Designing a minibinder against a YbjN domain-containing protein

The target is a YbjN domain-containing protein from Bacteroidota: MSSPQQVLDYVKEFINGVGIDPATCWNEQNQAYYLYKGSARIELFISSHAQPDGSTRHFLRIFSGLMLVPVANREKFYRRCLEVSDQSLGVKLTVRPDATPDNDWVYATYERDIHGIDFGETKTCIEDMALWSDWLDDTLQKEFTAAGPSSNQ

The starting binder is: MEKIIAKFRAIKDTVYSKGDEYILVEKDGDIYIYKLKPDGKYERPLYRFPSEELDYFLEKLKDNLEEIQ

The two are predicted to dock like this:
């Protein structure tokens, strides 16, 4: 059975395997690894959740902030995000509200219960999130933020 | 203090984007990995590792990056 530290060790193993010093990717304050693919910044951490039966579940979580929710064409934008979530087979797009709603961000997110996870699955989750986050960061920004409300990129 | 060590092209999609170019730059006892812009400039390092670990990390990088001129 995988533990939180074992899964973080899988993430460390992945980072080392791609020729990066894992210590330079670890943020002690946030208890998270940070990686990049293109302009996409990817945060990886474990979150722990108390259950009604008194047990604790742990999740590998992978987050990437994609862009501000655009001022115009919000209905079309949100629909596009929902369509991506359906198509990506495990990557979902969420809105993380800000205290001022005009500053809402959309994120690509992945969450996996660590129960039974191994290195190969960890590697796949990271690579999929990196690929989707990088593509979406570019694609959504081009589609929705160029030239304002009348733009059809 | 800055010295370009090597230039690479990514051969598969990992944290590196296939087809994109990267450079290793040595400064102040560390090797930094930058994504090379189309105009030949580089600005923010993506990653770093200690210079004394160069041979070790070069071997790891070559699974994903192909050295170019």
């Amino acid at each position: 059975m995988s533990s939180p530290q074992q899964v973080l060790d899988y993430v460390k193993e992945f980072i080392n395997g791609v020729g990066i010093d894992p210590a330079t990717c670890w943020n002690e304050q946030n208890q998270a690894y940070y990686l990049y693919k293109g302009s996409a910044r990817i945060e990886l951490f474990i979150s722990s959740h108390a259950q009604p039966d008194g047990s604790t579940r742990h999740f590998l979580r992978i987050f990437s902030g994609l862009m501000l929710v655009p001022v115009a064409n919000r209905e079309k934008f949100y629909r596009r995000c929902l369509e991506v979530s359906d198509q990506s087979l495990g990557v979902k797009l969420t809105v993380r509200p800000d205290a001022t709603p005009d500053n809402d961000w959309v994120y690509a997110t992945y969450e996996r219960d660590i129960h039974g996870i191994d290195f190969g699955e960890t590697k796949t989750c990271i690579e999929d999130m990196a690929l989707w986050s990088d593509w979406l960061d570019d694609t959504l920004q081009k589609e929705f933020t160029a030239a304002g409300p009348s733009s059809n990129q | 203090m800055e010295k370009i060590i090597a230039k690479f092209r990514a051969i598969k999609d990992t944290v590196y984007s296939k087809g994109d170019e990267y450079i290793l730059v040595e400064k102040d006892g560390d090797i930094y990995i930058y994504k090379l812009k189309p105009d030949g400039k580089y600005e923010r390092p993506l990653y770093r590792f200690p210079s004394e670990e160069l041979d070790y990390f070069l071997e790891k990088l070559k699974d994903n990056l192909e050295e170019i001129q």

Every structure and outcome here comes from computed predictions rather than from measurement.

Problem: Binder S17 grazes target K37, G38 and D134. Binder R48 rests on target T24 and hydrogen-bonds to it through its backbone, while binder K60 lies against target G19. Does predicted binding survive S17E/R48N/K60L intact?

Solution: No, it weakens, and the starting design remains the running best. The variant cannot be placed reliably on the target, so contacts cannot show which mutation is responsible.

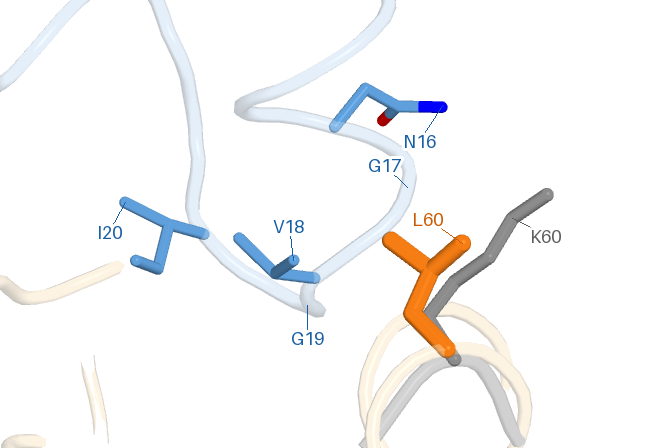
K60L is overlaid on the earlier pose near target N16 to I20, with the old side chain gray, the new one orange and target residues blue. Throughout, dashed lines are the polar contacts of just the one model drawn; the text follows the consensus of the predictions, so the two can differ.

Problem: Binder Y47 lies against target I20, C25 and L35 and hydrogen-bonds to the Y36 backbone. In the binder's helix, L61 covers target G19. Is Y47M/L61N expected to be affinity-enhancing or affinity-reducing?

Solution: It is expected to be reducing, and is dropped. No dependable pose emerges. Either mutation might cost nonpolar contact, and this design cannot separate them.

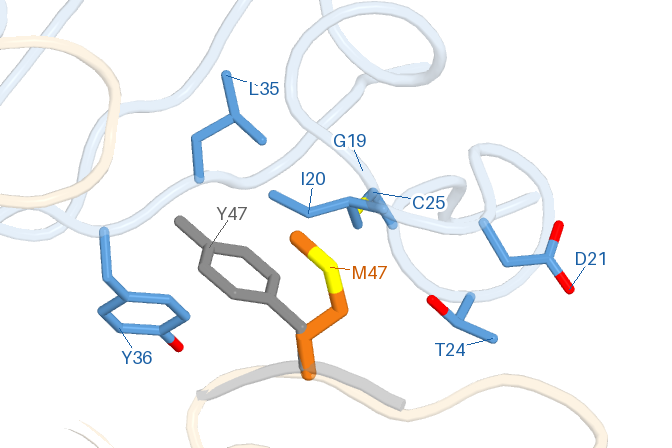
Y47M is overlaid on the earlier pose near target I20, C25, L35 and Y36.

Problem: In a binder loop, the T14 backbone hydrogen-bonds to target K37, and V15 touches target F14 and V18. Binder K35, on a strand, skims target G38. What is the predicted binding outcome of T14S/V15I/K35E?

Solution: A large improvement, making this the running best. S14 keeps the backbone bond and adds a hydrogen bond to target E127. I15 meets target V18, L35 and Y36, E35 still skims G38, and binder K60 leaves target G19. The added bond, the larger hydrophobic side chain and a negative charge in the region of target K37 may all contribute.

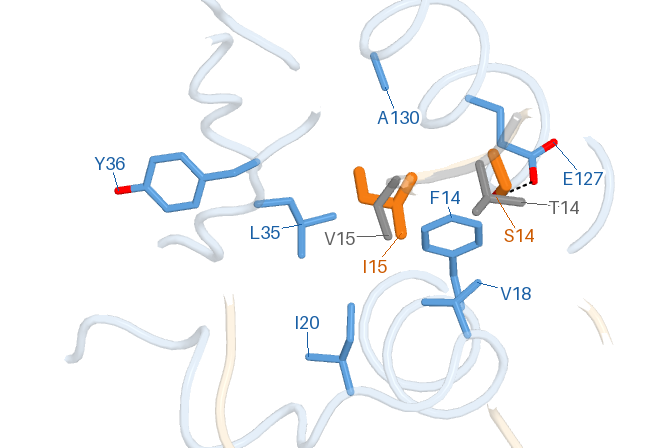
V15I and T14S are shown with target F14, V18, L35, Y36 and E127.

Problem: F57, in the binder's helix, lies across target loop residues G19, I20 and D21. Does the F57Y variant show enhanced predicted affinity over the running best?

Solution: No, it is comparable, so F57 stays. Tyrosine covers the same residues, suggesting that the ring does the work and the hydroxyl adds little.

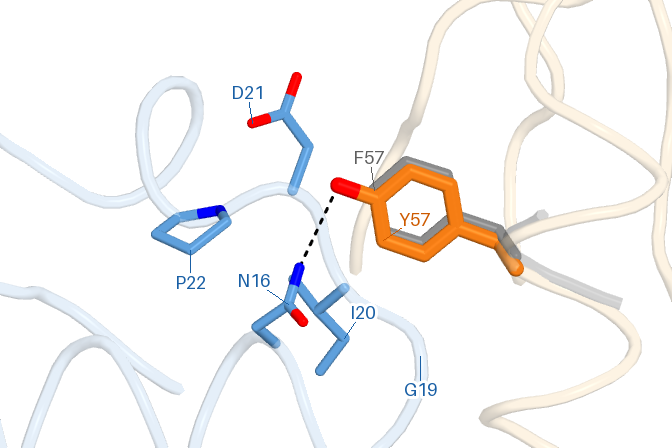
F57Y is shown with target G19, I20 and D21.

Problem: Binder E35 brushes target G38, and binder F57 spans target G19 to D21. Does predicted binding survive E35K/F57Y intact?

Solution: No, it weakens, and neither mutation is kept. Both positions retain their contacts, but binder S14 loses target E127. Since F57Y alone is neutral, E35K is the likely cause, perhaps because lysine is less welcome near target K37.

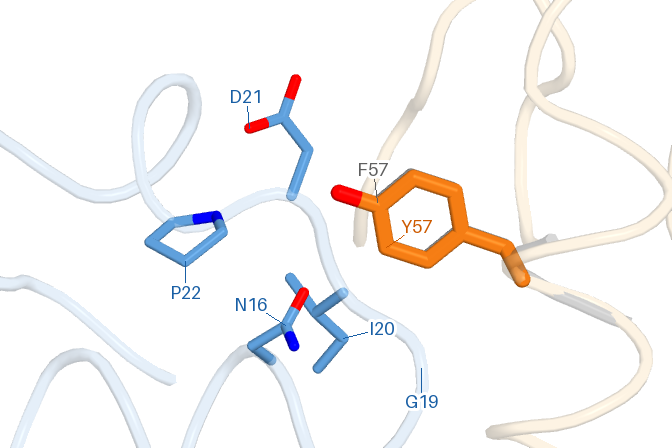
F57Y is shown beside target N16 and G19 to P22.

Problem: On the binder's strands, E21 has no stable target contact, and L46 only grazes target Y36 and G38. Is E21V/L46I expected to be affinity-enhancing or affinity-reducing?

Solution: It is expected to be strongly enhancing, and becomes the running best. I46 settles against target Y36, while V21 stays off the interface. Binder I15 reaches target F14, and binder R44 and Y47 hydrogen-bond to the backbones of target S39 and D21, respectively. Binder D13 loses its salt bridge to target K37, and binder S14 loses target E127. Both new residues are beta-branched and may steady their strands, but neither can be credited alone.

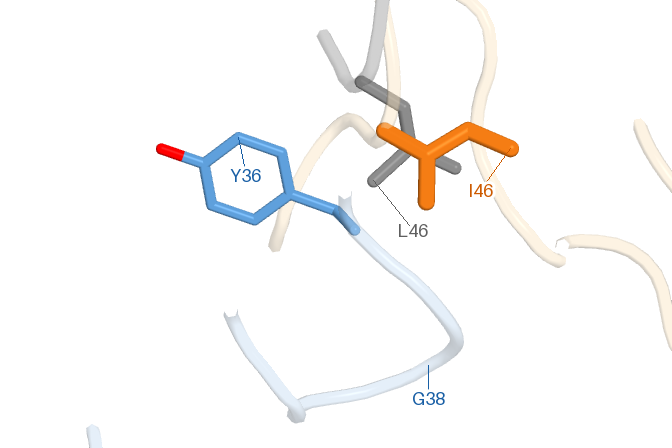
L46I is shown with target Y36 and G38.

Problem: Binder Y47 now touches target I20 and T24, hydrogen-bonding to T24 and the D21 backbone. Binder L61 covers target G19, and binder N64 touches target V18 and bonds to the G17 backbone. What is the predicted binding outcome of Y47S/L61N/N64V?

Solution: A large reduction, with no reliable pose, so the running best stands. Both designs containing L61N fare worse, which casts suspicion on it, although both also alter Y47.

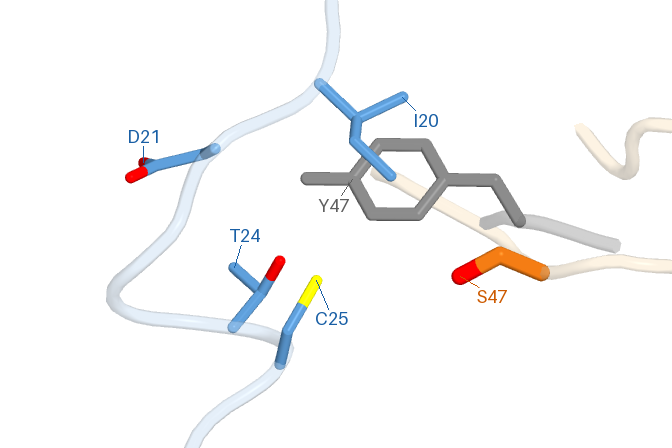
Y47S is overlaid on the earlier pose near target I20, D21, T24 and C25.

Problem: Binder L61 sits against target G19. Does the L61A variant show enhanced predicted affinity over the running best?

Solution: No, it is greatly diminished, and L61 stays. This mutation alone leaves the binder without a dependable pose. Glycine has no side chain, so leucine probably supplies the reach to cover the exposed backbone, which alanine lacks. Losing that nonpolar cover could also explain the L61N designs.

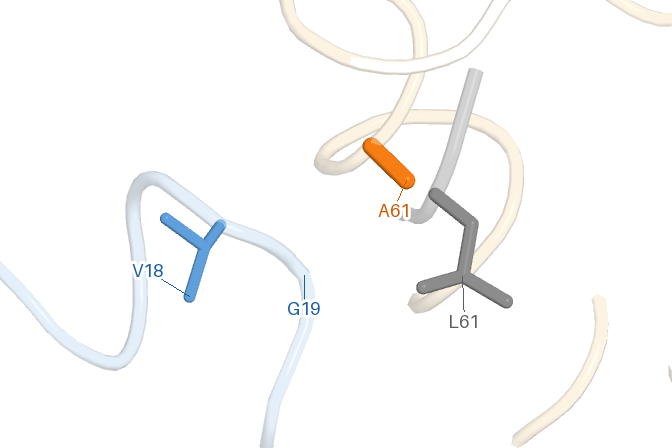
L61A is shown with target V18 and G19.

Problem: Binder Y47 contacts target I20, D21 and T24 from its strand. Does predicted binding survive Y47G intact?

Solution: Yes, and it improves, giving a new running best. G47 hardly reaches target I20, but binder R48 gains a backbone-to-backbone hydrogen bond with target D21 and rests on T24. The salt bridge from binder D13 to target K37 returns, while binder R44 loses its bond to target S39 and binder K60 loses packing against target G19 and I20. Removing the ring probably lets the strand approach the target more closely.

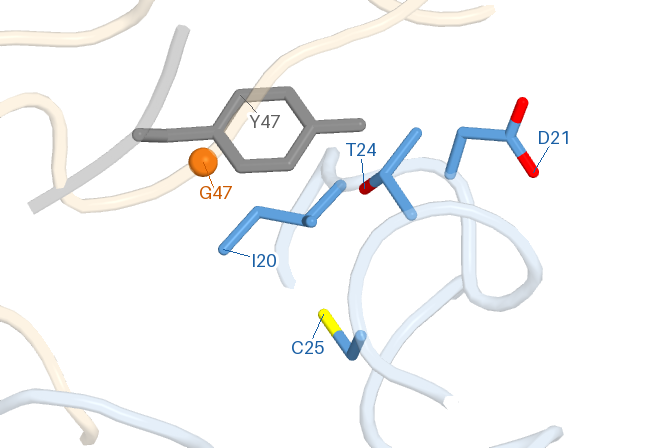
Y47G is shown with target I20, D21, T24 and C25.

Problem: With G47 in place, binder F57 still covers target G19, I20 and D21. Is F57Y expected to be affinity-enhancing or affinity-reducing here?

Solution: It is expected to be neither, and F57 is retained. Y57 keeps those contacts and adds a hydrogen bond to target N16, which may merely replace a bond to water.

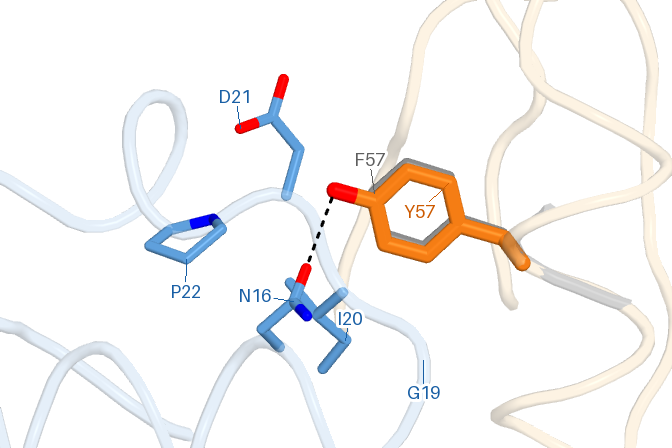
F57Y is shown with target N16, G19, I20 and D21.

Problem: Binder K18 and V21 make no lasting target contact, while binder loop residue R44 leans on target Y36. What is the predicted binding outcome of K18L/V21I/R44K?

Solution: No meaningful shift, and the running best is unchanged. None of the new residues holds a steady contact, so the R44 contact appears dispensable.

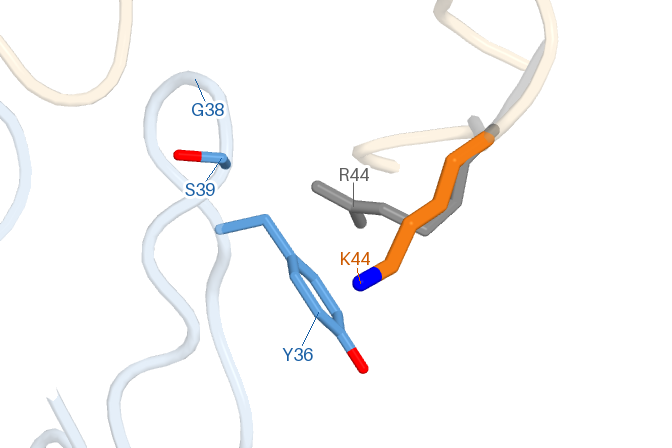
R44K is shown with target Y36, G38 and S39.

Problem: Binder E35 skims target G38, and binder N64 now only brushes target G17 and V18. Does the E35S/N64S variant show enhanced predicted affinity over the running best?

Solution: No, it is greatly diminished, and the design is discarded. Neither serine keeps a stable contact, and binder I15 shifts from target F14 to L35 and Y36. Such light contacts do not readily explain so large a loss, though the charge at binder position 35 may again matter.

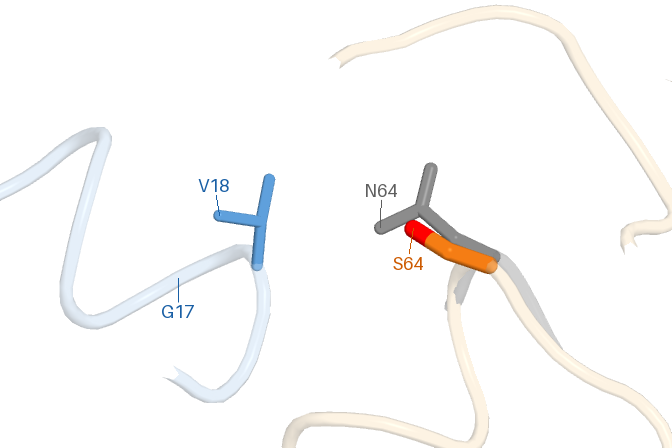
N64S is shown with target G17 and V18.

Problem: Binder R48 bonds through its backbone to target D21 and T24 and rests on T24. Binder K60 grazes target N16, G17 and G19, and binder L61 covers G19. Does predicted binding survive R48F/K60N/L61V intact?

Solution: No, it weakens sharply, and nothing is carried forward. F48 touches target T24 without the backbone bonds, N60 bonds to the target N16 backbone, and V61 meets target V18 instead of G19. Binder Y56 and F57 lose some packing, and binder E53 nears the like-charged target D21. Shortening L61 is a plausible cause, though not an isolated one.

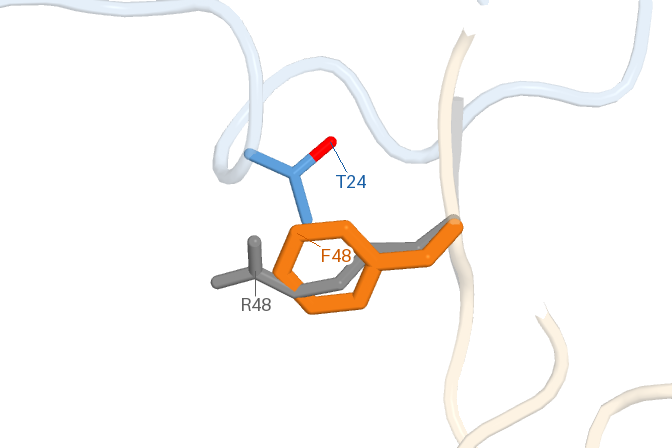
R48F is shown with target T24.

Problem: Binder I15 touches target F14 and V18, binder E35 skims target G38, and binder L61 covers target G19. Is I15V/E35R/L61A expected to be affinity-enhancing or affinity-reducing?

Solution: It is expected to be strongly reducing, and is set aside. No trustworthy pose emerges. L61A did as much by itself earlier, so the effects of the other mutations cannot be read.

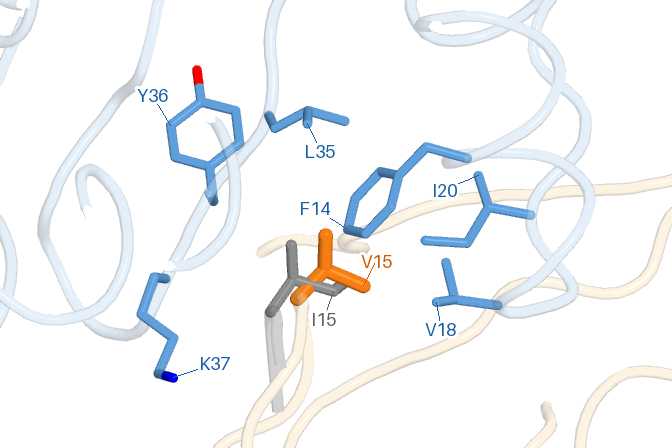
I15V is shown with target F14, V18, L35 and Y36.

Problem: Binder strand residue I33 grazes target G19 and I20, binder R48 holds target D21 and T24, and binder L61 lies on target G19. What is the predicted binding outcome of I33V/R48H/L61V?

Solution: A large reduction, so the running best stays. V33 meets target I20 and H48 preserves the arginine's contacts, but V61 again moves to target V18. Binder I15, I46 and P50 lose target F14, Y36 and D21, respectively. With the backbone bonds at position 48 intact, L61V is the leading suspect.

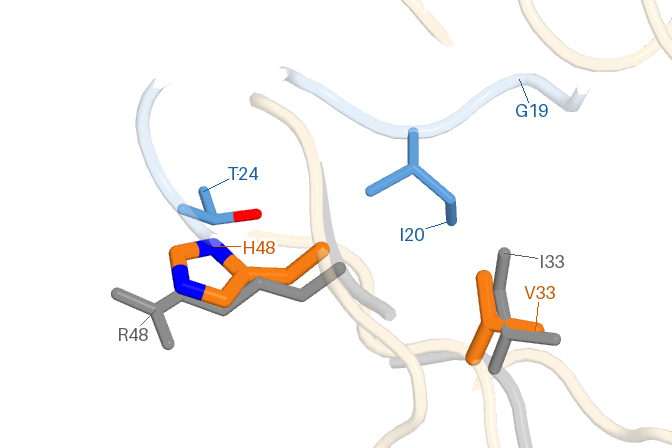
R48H and I33V are shown with target G19, I20 and T24.

Problem: Binder R48 rests on target T24, and its backbone bonds to target D21 and T24. Does the R48L variant show enhanced predicted affinity over the running best?

Solution: No, it is comparable, and R48 is kept. L48 loses the bond to T24 but still rests there and keeps the D21 backbone bond, suggesting that arginine's charge is unnecessary.

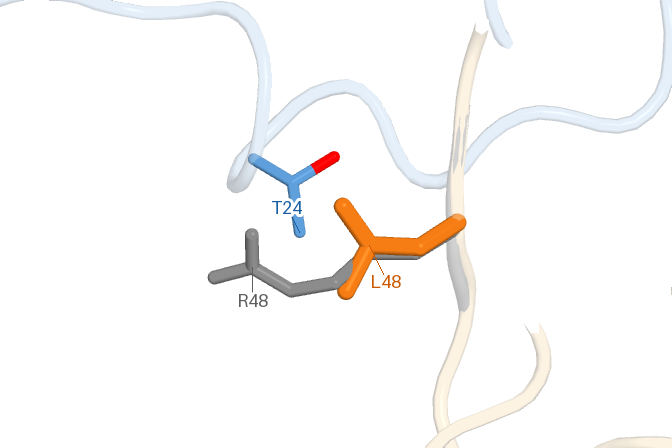
R48L is shown with target T24.

The best design overall carries T14S/V15I/E21V/K35E/L46I/Y47G, has a confidently modelled interface and is predicted to bind far better than the start: MEKIIAKFRAIKDSIYSKGDVYILVEKDGDIYIYELKPDGKYERPIGRFPSEELDYFLEKLKDNLEEIQ

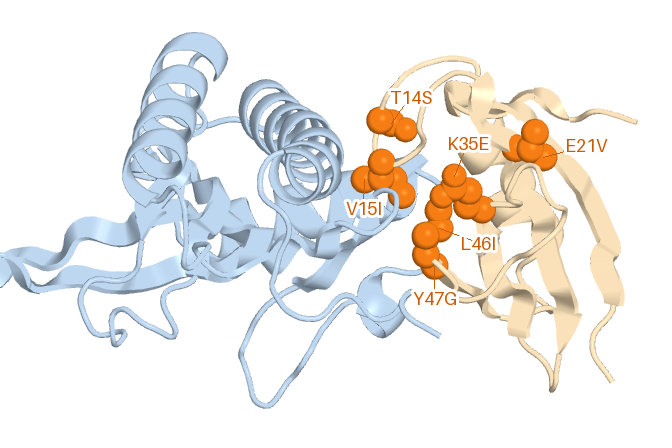
The final complex is shown with the target pale blue, the binder pale orange and side chains that differ from the start as orange spheres.

The predictions favor a binder that covers the target from N16 to D21. On the binder's helix, that means leucine at 61 over target G19, phenylalanine or tyrosine at 57 across target G19 to D21, and Y56 against target N16. In the binder's loop, hydrophobic I15 meets target F14 and V18, Y16 bonds to the V18 backbone, and acidic D13 and the S14 backbone engage target K37. Binder D13, Y16 and Y56 are never varied, so their roles rest on modelled contacts alone.

Along the binder's strands, the predictions favor isoleucine at 46 against target Y36, together with valine at 21, and glycine at 47, which appears to let the backbone at 48 pair with target D21. Arginine and leucine both serve at 48, and glutamate is preferred at 35 despite its slight contact. The main thing to avoid is a shorter or polar residue at binder position 61, since every design with one is predicted to bind worse. A positive charge at 35, or serines at both 35 and 64, also appears unfavorable.